# Editing a minibinder for a bacterial MerR family regulator

The target, a bacterial MerR family transcriptional regulator, possibly one domain of it: MLINELSKRTGITSHTIRFYEKSGLIKGNRDDTVKSNNYFHYDEETVDKLELIRDAKAIGYTISEIAQLIEAWYSNTFSKDEKVAFLDEKLSSLDQKIKDLKEMKNLISQYKKDVLNDEC

The starting design, a 69-residue minibinder: HMTEKERKEAERKFLTIAINRAEAGRAVVQQALKQPSKFSADEREDLENSNDWADLQIGKLKKQLKAVQ

The two are predicted to dock like this:
Amino acid sequence: MLINELSKRTGITSHTIRFYEKSGLIKGNRDDTVKSNNYFHYDEETVDKLELIRDAKAIGYTISEIAQLIEAWYSNTFSKDEKVAFLDEKLSSLDQKIKDLKEMKNLISQYKKDVLNDEC
Amino acid sequence: HMTEKERKEAERKFLTIAINRAEAGRAVVQQALKQPSKFSADEREDLENSNDWADLQIGKLKKQLKAVQ
């Protein structure tokens, strides 16, 4: 499929798709697309990768982490255990953020109590 | 049920794999940054932020690996 159709299907702009390609996260399909009729040819796996990238960016993964995700999900070199471990790393990071936010929430709650009670 | 030795071996293997994977991810970003003119200012900032996060991730993993050994 062409980049315009890829953009429509993923909701990702053509400019952003080219950014991911230039960054090395996705690759123009190297199949027989000598583009005798068209430009670059992209397959369904590329749609899946772009949707993964979009979702991962929304979760807060960095480009470097997204490169790891793509390698883990689309390479024969990563075991199921390695994929699980990678996700556990992110879950642990999110758990720490939740703890930090809870502490901030408690601090704000204490300031609110101080305001309500007025210093003597 | 795992022995103490088996648990440490598994944790060390896990951390080594995670470090190698994180270094590979950082290498993708560093390779892209070798040609900064291919990117807008916002795109370069995104790549630079990713590199900084990768450095922190690798540092944390290496500390954890030392703690197991």

The binder meets the target with two helices and their connecting loop. The site includes a hydrophobic patch at target F19 and I63, bordered by K22 and K57, and continues past S64 and Q68 to F78 and A85. All structures and outcomes here are computed, not measured, so the predicted effects on binding may be mistaken.

Each trial edits the template, meaning the best design so far, which changes only when a variant ranks higher.

## Trial 1: A22V

Binder A22, in helix 1, grazes target S64 and Q68. What does a branched hydrophobic side chain do here?

Prediction: The variant ranks lower and has no reliable pose. Valine probably adds bulk that these polar neighbours cannot hydrogen-bond to.

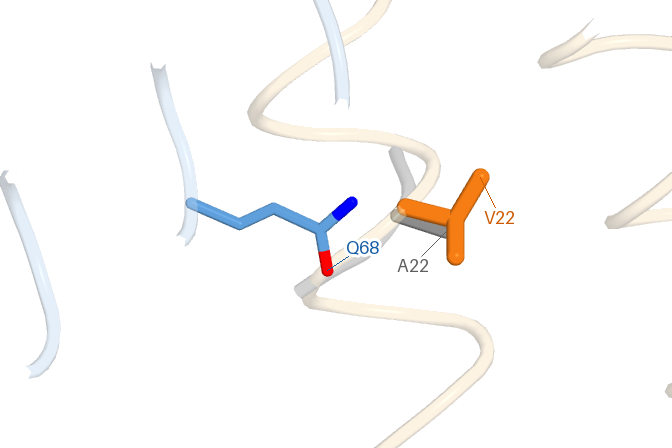
A22V beside target Q68, with the old side chain gray, the new one orange and target residues blue. These views use one predicted model apiece and draw its polar contacts as dashes; the text counts only contacts that most of the models share.

## Trial 2: L47E

Binder L47, in helix 2, packs against target F19. How does glutamate compare?

Prediction: The rank falls, and the binder's placement becomes uncertain. A charge likely suits this hydrophobic patch poorly.

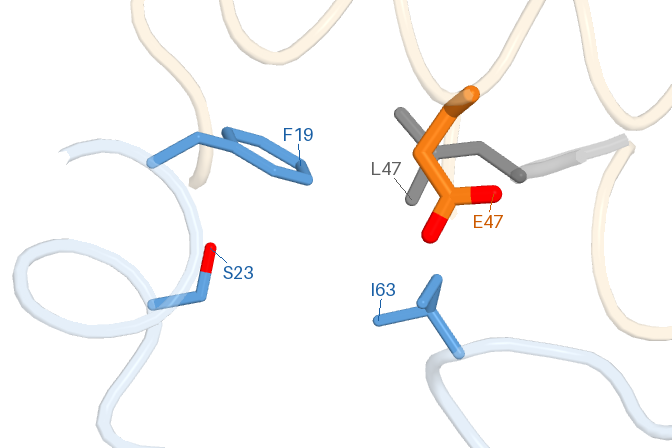
L47E with target F19, S23 and I63.

## Trial 3: F39D

In the binder's loop, F39 rests on target F19 and K22. What happens with aspartate, which could pair with lysine?

Prediction: This design ranks lower, without a dependable pose. Any attraction to lysine apparently cannot replace the ring's packing.

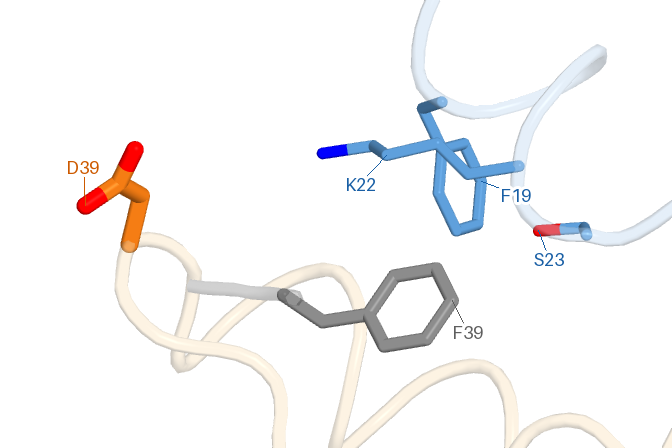
F39D, laid onto the earlier design's pose, with target F19, K22 and S23.

## Trial 4: A22N

Binder A22 still only brushes target S64 and Q68. How does asparagine fare?

Prediction: It ranks higher, and A22N enters the template. N22 hydrogen-bonds to target Q68 and E89. Valine is similar in size but cannot make these bonds, suggesting that polarity is what pays.

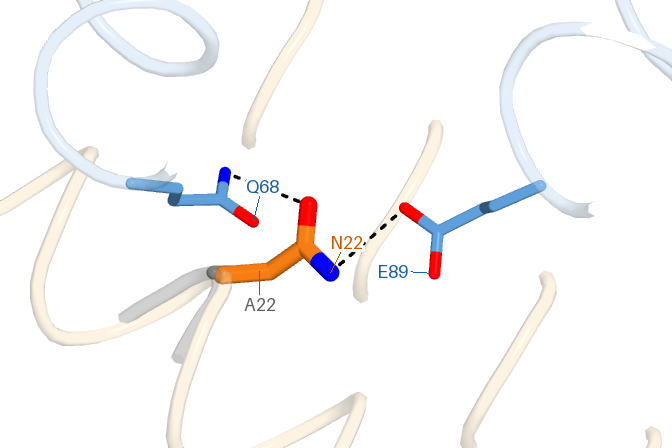
A22N with target Q68 and E89.

## Trial 5: A32L

Binder A32, in helix 1, sits against target S23. What follows from enlarging it to leucine?

Prediction: The design ranks far lower, with no convincing pose. There may be room for little more than a methyl group.

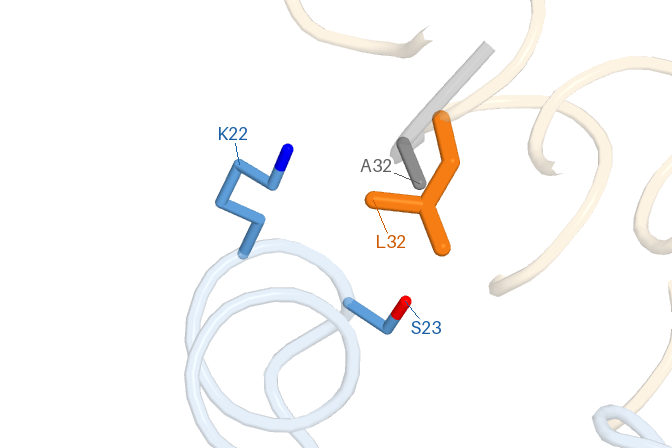
A32L with target K22 and S23.

## Trial 6: L47Y

In the current template, binder L47 contacts both target F19 and I63. How does an aromatic ring suit them?

Prediction: The rank drops sharply, and no trustworthy pose emerges. Tyrosine may be too large, or its hydroxyl awkward to bury.

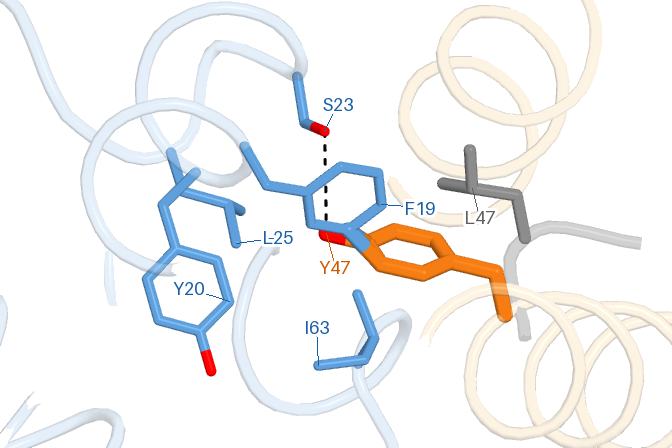
L47Y with target F19, Y20, S23, L25 and I63.

## Trial 7: L47V

What if binder L47, lying on target F19 and I63, becomes the smaller valine?

Prediction: Valine ranks far lower, leaving the docking unresolved. It reaches less far and favors helices less. Together, the three replacements suggest that leucine's shape matters alongside its hydrophobicity.

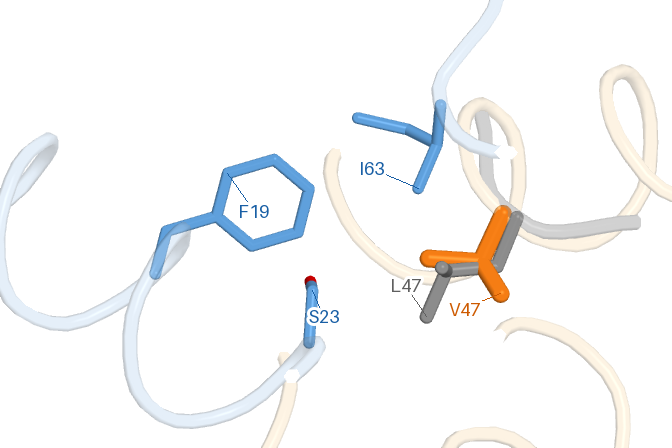
L47V with target F19, S23 and I63.

## Trial 8: A54M

Binder A54, in helix 2, makes slight contact with target S64. What does a long, flexible methionine bring?

Prediction: It brings a much lower rank and an uncertain pose. The extra bulk may keep the helix from lying close to the target.

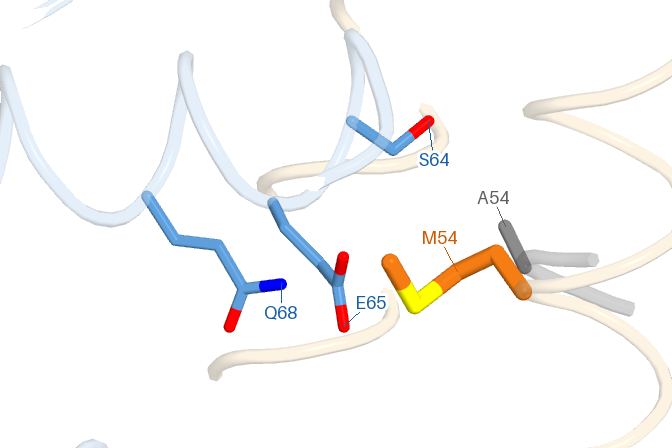
A54M with target S64, E65 and Q68.

## Trial 9: F39I

Binder F39 now lies against target F19, K22 and S23. How does isoleucine, also hydrophobic, compare?

Prediction: The variant ranks far lower and cannot be placed reliably. With aspartate also losing, the broad aromatic face seems important.

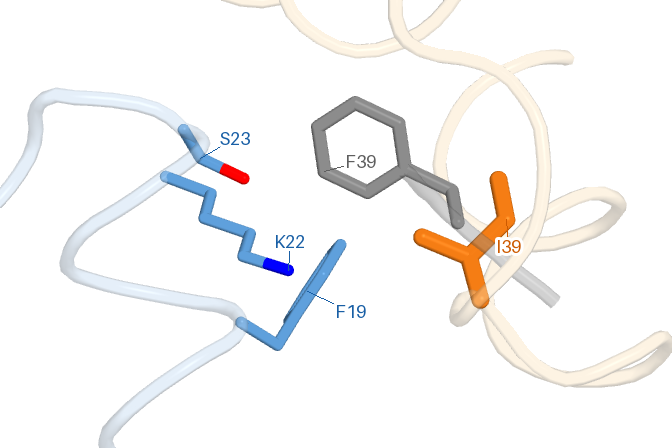
F39I with target F19, K22 and S23.

## Trial 10: L61R

Binder L61, in helix 2, only skims target E89. What comes of offering that acid an arginine?

Prediction: The design lands far lower, with no settled pose. So slight a contact does not explain this; leucine may support the binder's own fold.

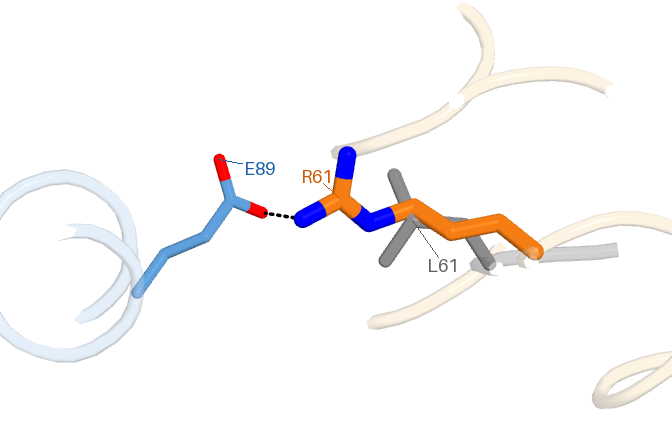
L61R with target E89.

## Trial 11: D46E

Binder D46, in helix 2, forms a salt bridge with target K57. What does one more methylene do?

Prediction: The rank is higher, so D46E joins the template. E46 keeps the bridge and also packs against target F19 and I63. Its longer stem probably covers the hydrophobic patch while its charge still reaches lysine.

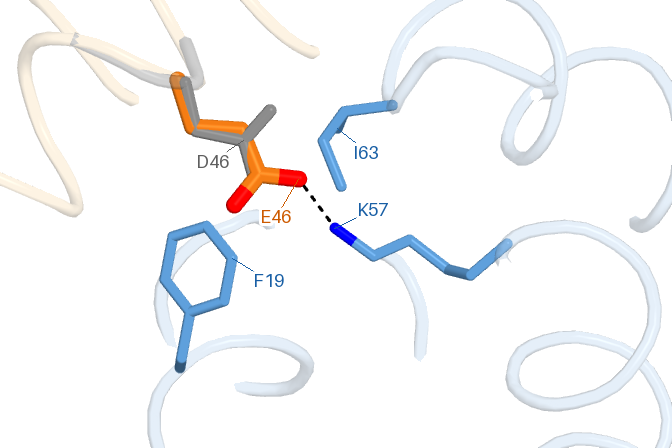
D46E with target F19, K57 and I63.

## Trial 12: K38Q

Binder K38, in the loop, has a backbone hydrogen bond to target K22. How does neutral glutamine fare?

Prediction: The rank is about level, and the template keeps K38. Q38 retains the bond, which presumably needs no particular side chain, and packs on target K22. Binder S50 and W53 gain hydrogen bonds to target T62 and E65 respectively, while binder F39 loses touch with target S23.

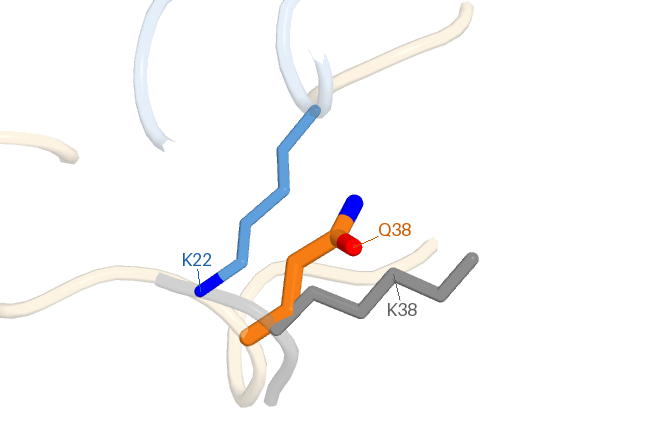
K38Q with target K22.

## Trial 13: W53Q

Binder W53, in helix 2, leans on target T62 and E65. What happens with the smaller, polar glutamine?

Prediction: The variant ranks higher, and W53Q is carried forward. Q53 packs only against target T62. The contacts do not explain the gain, though this polar surface may suit a less bulky, less hydrophobic partner.

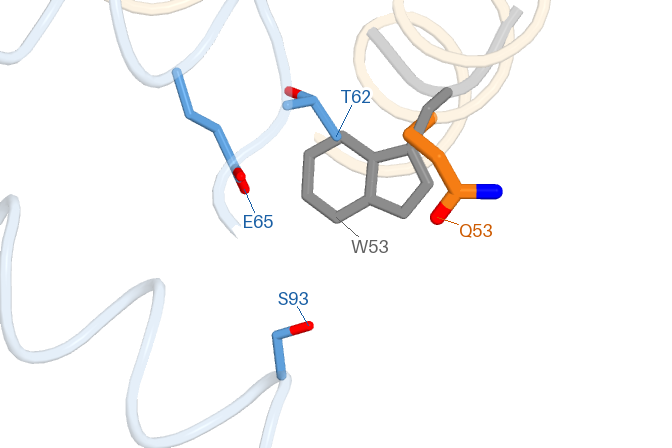
W53Q with target T62, E65 and S93.

## Trial 14: R21W

Binder R21, in helix 1, packs on target Q68, F78 and F86, hydrogen-bonds to Q68 and forms a salt bridge with E89. How does tryptophan compare?

Prediction: Tryptophan ranks lower. It packs on target Q68, A85, F86 and E89, and both it and binder Q57 hydrogen-bond to E89. However, the salt bridge and target F78 contact disappear, as do the hydrogen bonds from binder positions 21 and 22 to target Q68. That network likely outweighs the new contacts.

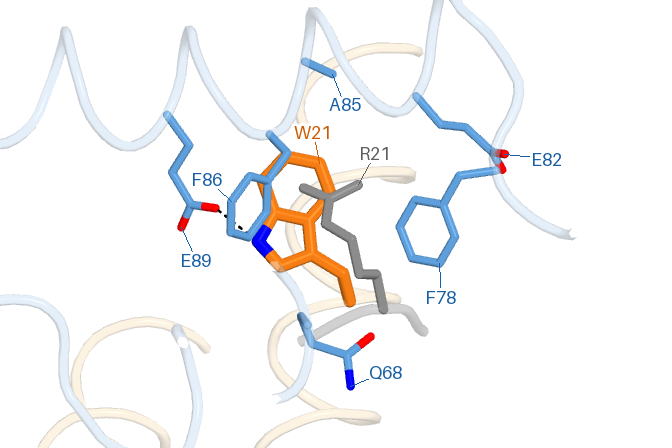
R21W with target Q68, F78, E82, A85, F86 and E89.

## Trial 15: A18Y

Binder A18, in helix 1, hardly reaches target E89. What does tyrosine do here?

Prediction: The design ranks lower, although Y18 packs against target A85. That contact leaves the loss unexplained; the ring might crowd the polar network nearby.

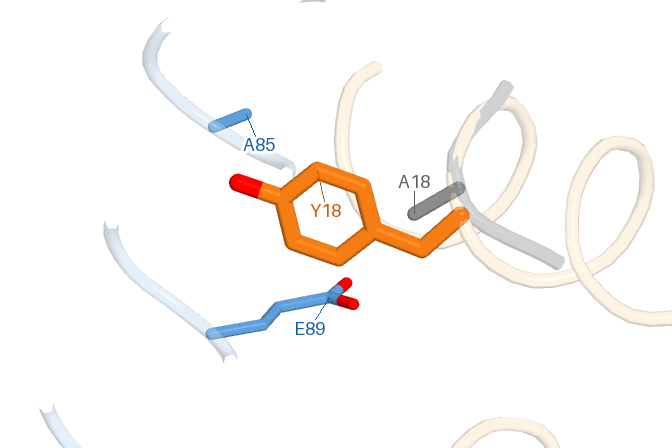
A18Y with target A85 and E89.

## Trial 16: E46Y

Binder E46 covers target F19 and I63 while pairing with K57. What follows from trading its charge for a ring?

Prediction: The variant ranks far lower. Y46 still packs on both hydrophobic residues, but the salt bridge is gone and binder L47 loses contact with target I63. This position appears to need an acid, and bulk may disturb its neighbour.

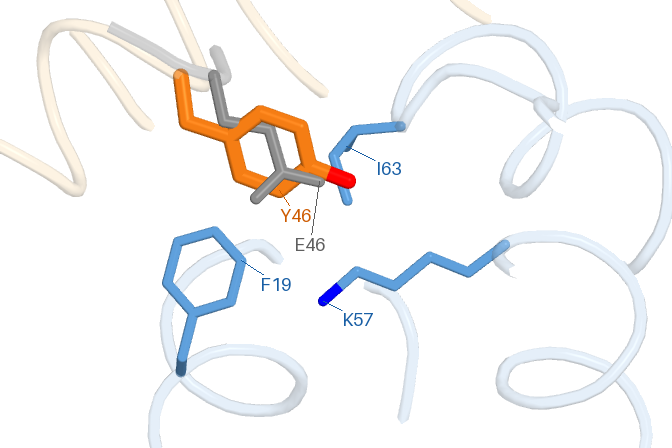
E46Y with target F19, K57 and I63.

## Trial 17: Q53H

Binder Q53 rests against target T62. How does histidine fare?

Prediction: The rank is essentially unchanged, so Q53 stays. H53 makes the same contact, suggesting that either medium-sized polar residue serves.

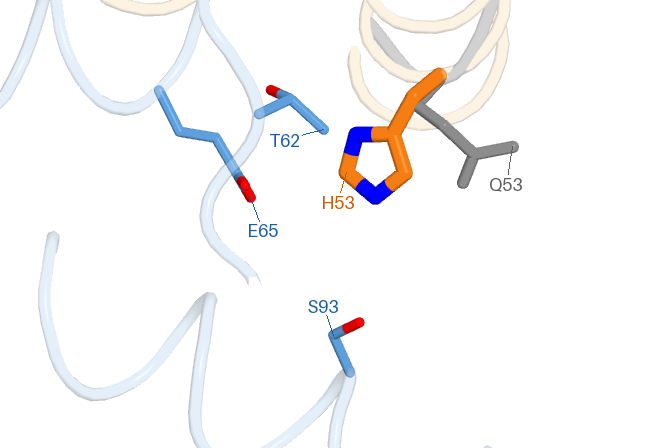
Q53H with target T62, E65 and S93.

## Trial 18: F14I

Binder F14, in helix 1, packs against target A85. What happens with isoleucine?

Prediction: The two rank about equally, and the template retains F14. I14 has no persistent target contact, so the ring's packing probably contributes little.

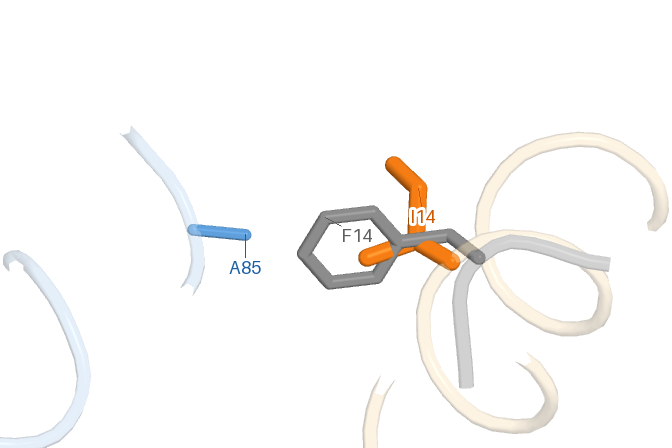
F14I with target A85.

## The final design

The best design carries A22N, D46E and W53Q. It ranks far higher than the start, and its interface is predicted with confidence.

Its sequence: HMTEKERKEAERKFLTIAINRNEAGRAVVQQALKQPSKFSADEREELENSNDQADLQIGKLKKQLKAVQ

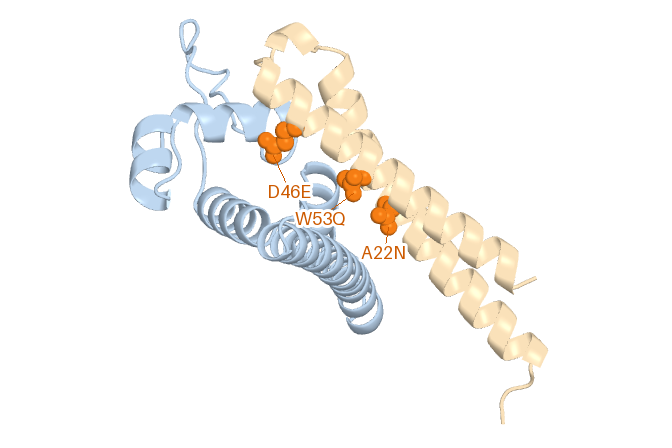
The final complex, with the target pale blue, the binder pale orange and side chains that differ from the start as orange spheres.

## What this target wants from a binder

The predictions favor covering target F19 with binder F39 and L47, an aromatic ring and a leucine. Beside them, binder E46 suits best, packing on target F19 and I63 while pairing with K57. Across the site, they favor binder R21 and N22, whose polar tips engage target Q68 and E89.

Hydrogen bonds involving backbone atoms link binder G25, R26 and S50 to target S64, and binder V28 and V29 add packing, though these positions are untested. Binder position 53 does better with a medium-sized polar residue than with tryptophan, while 14 and 38 tolerate the replacements tried.

The predictions argue against enlarging binder A18, A32 or A54, putting an acid at 39 or 47, changing the hydrophobic shapes there, swapping L61 for arginine, or trading the salt bridges at 21 and 46 for aromatic bulk.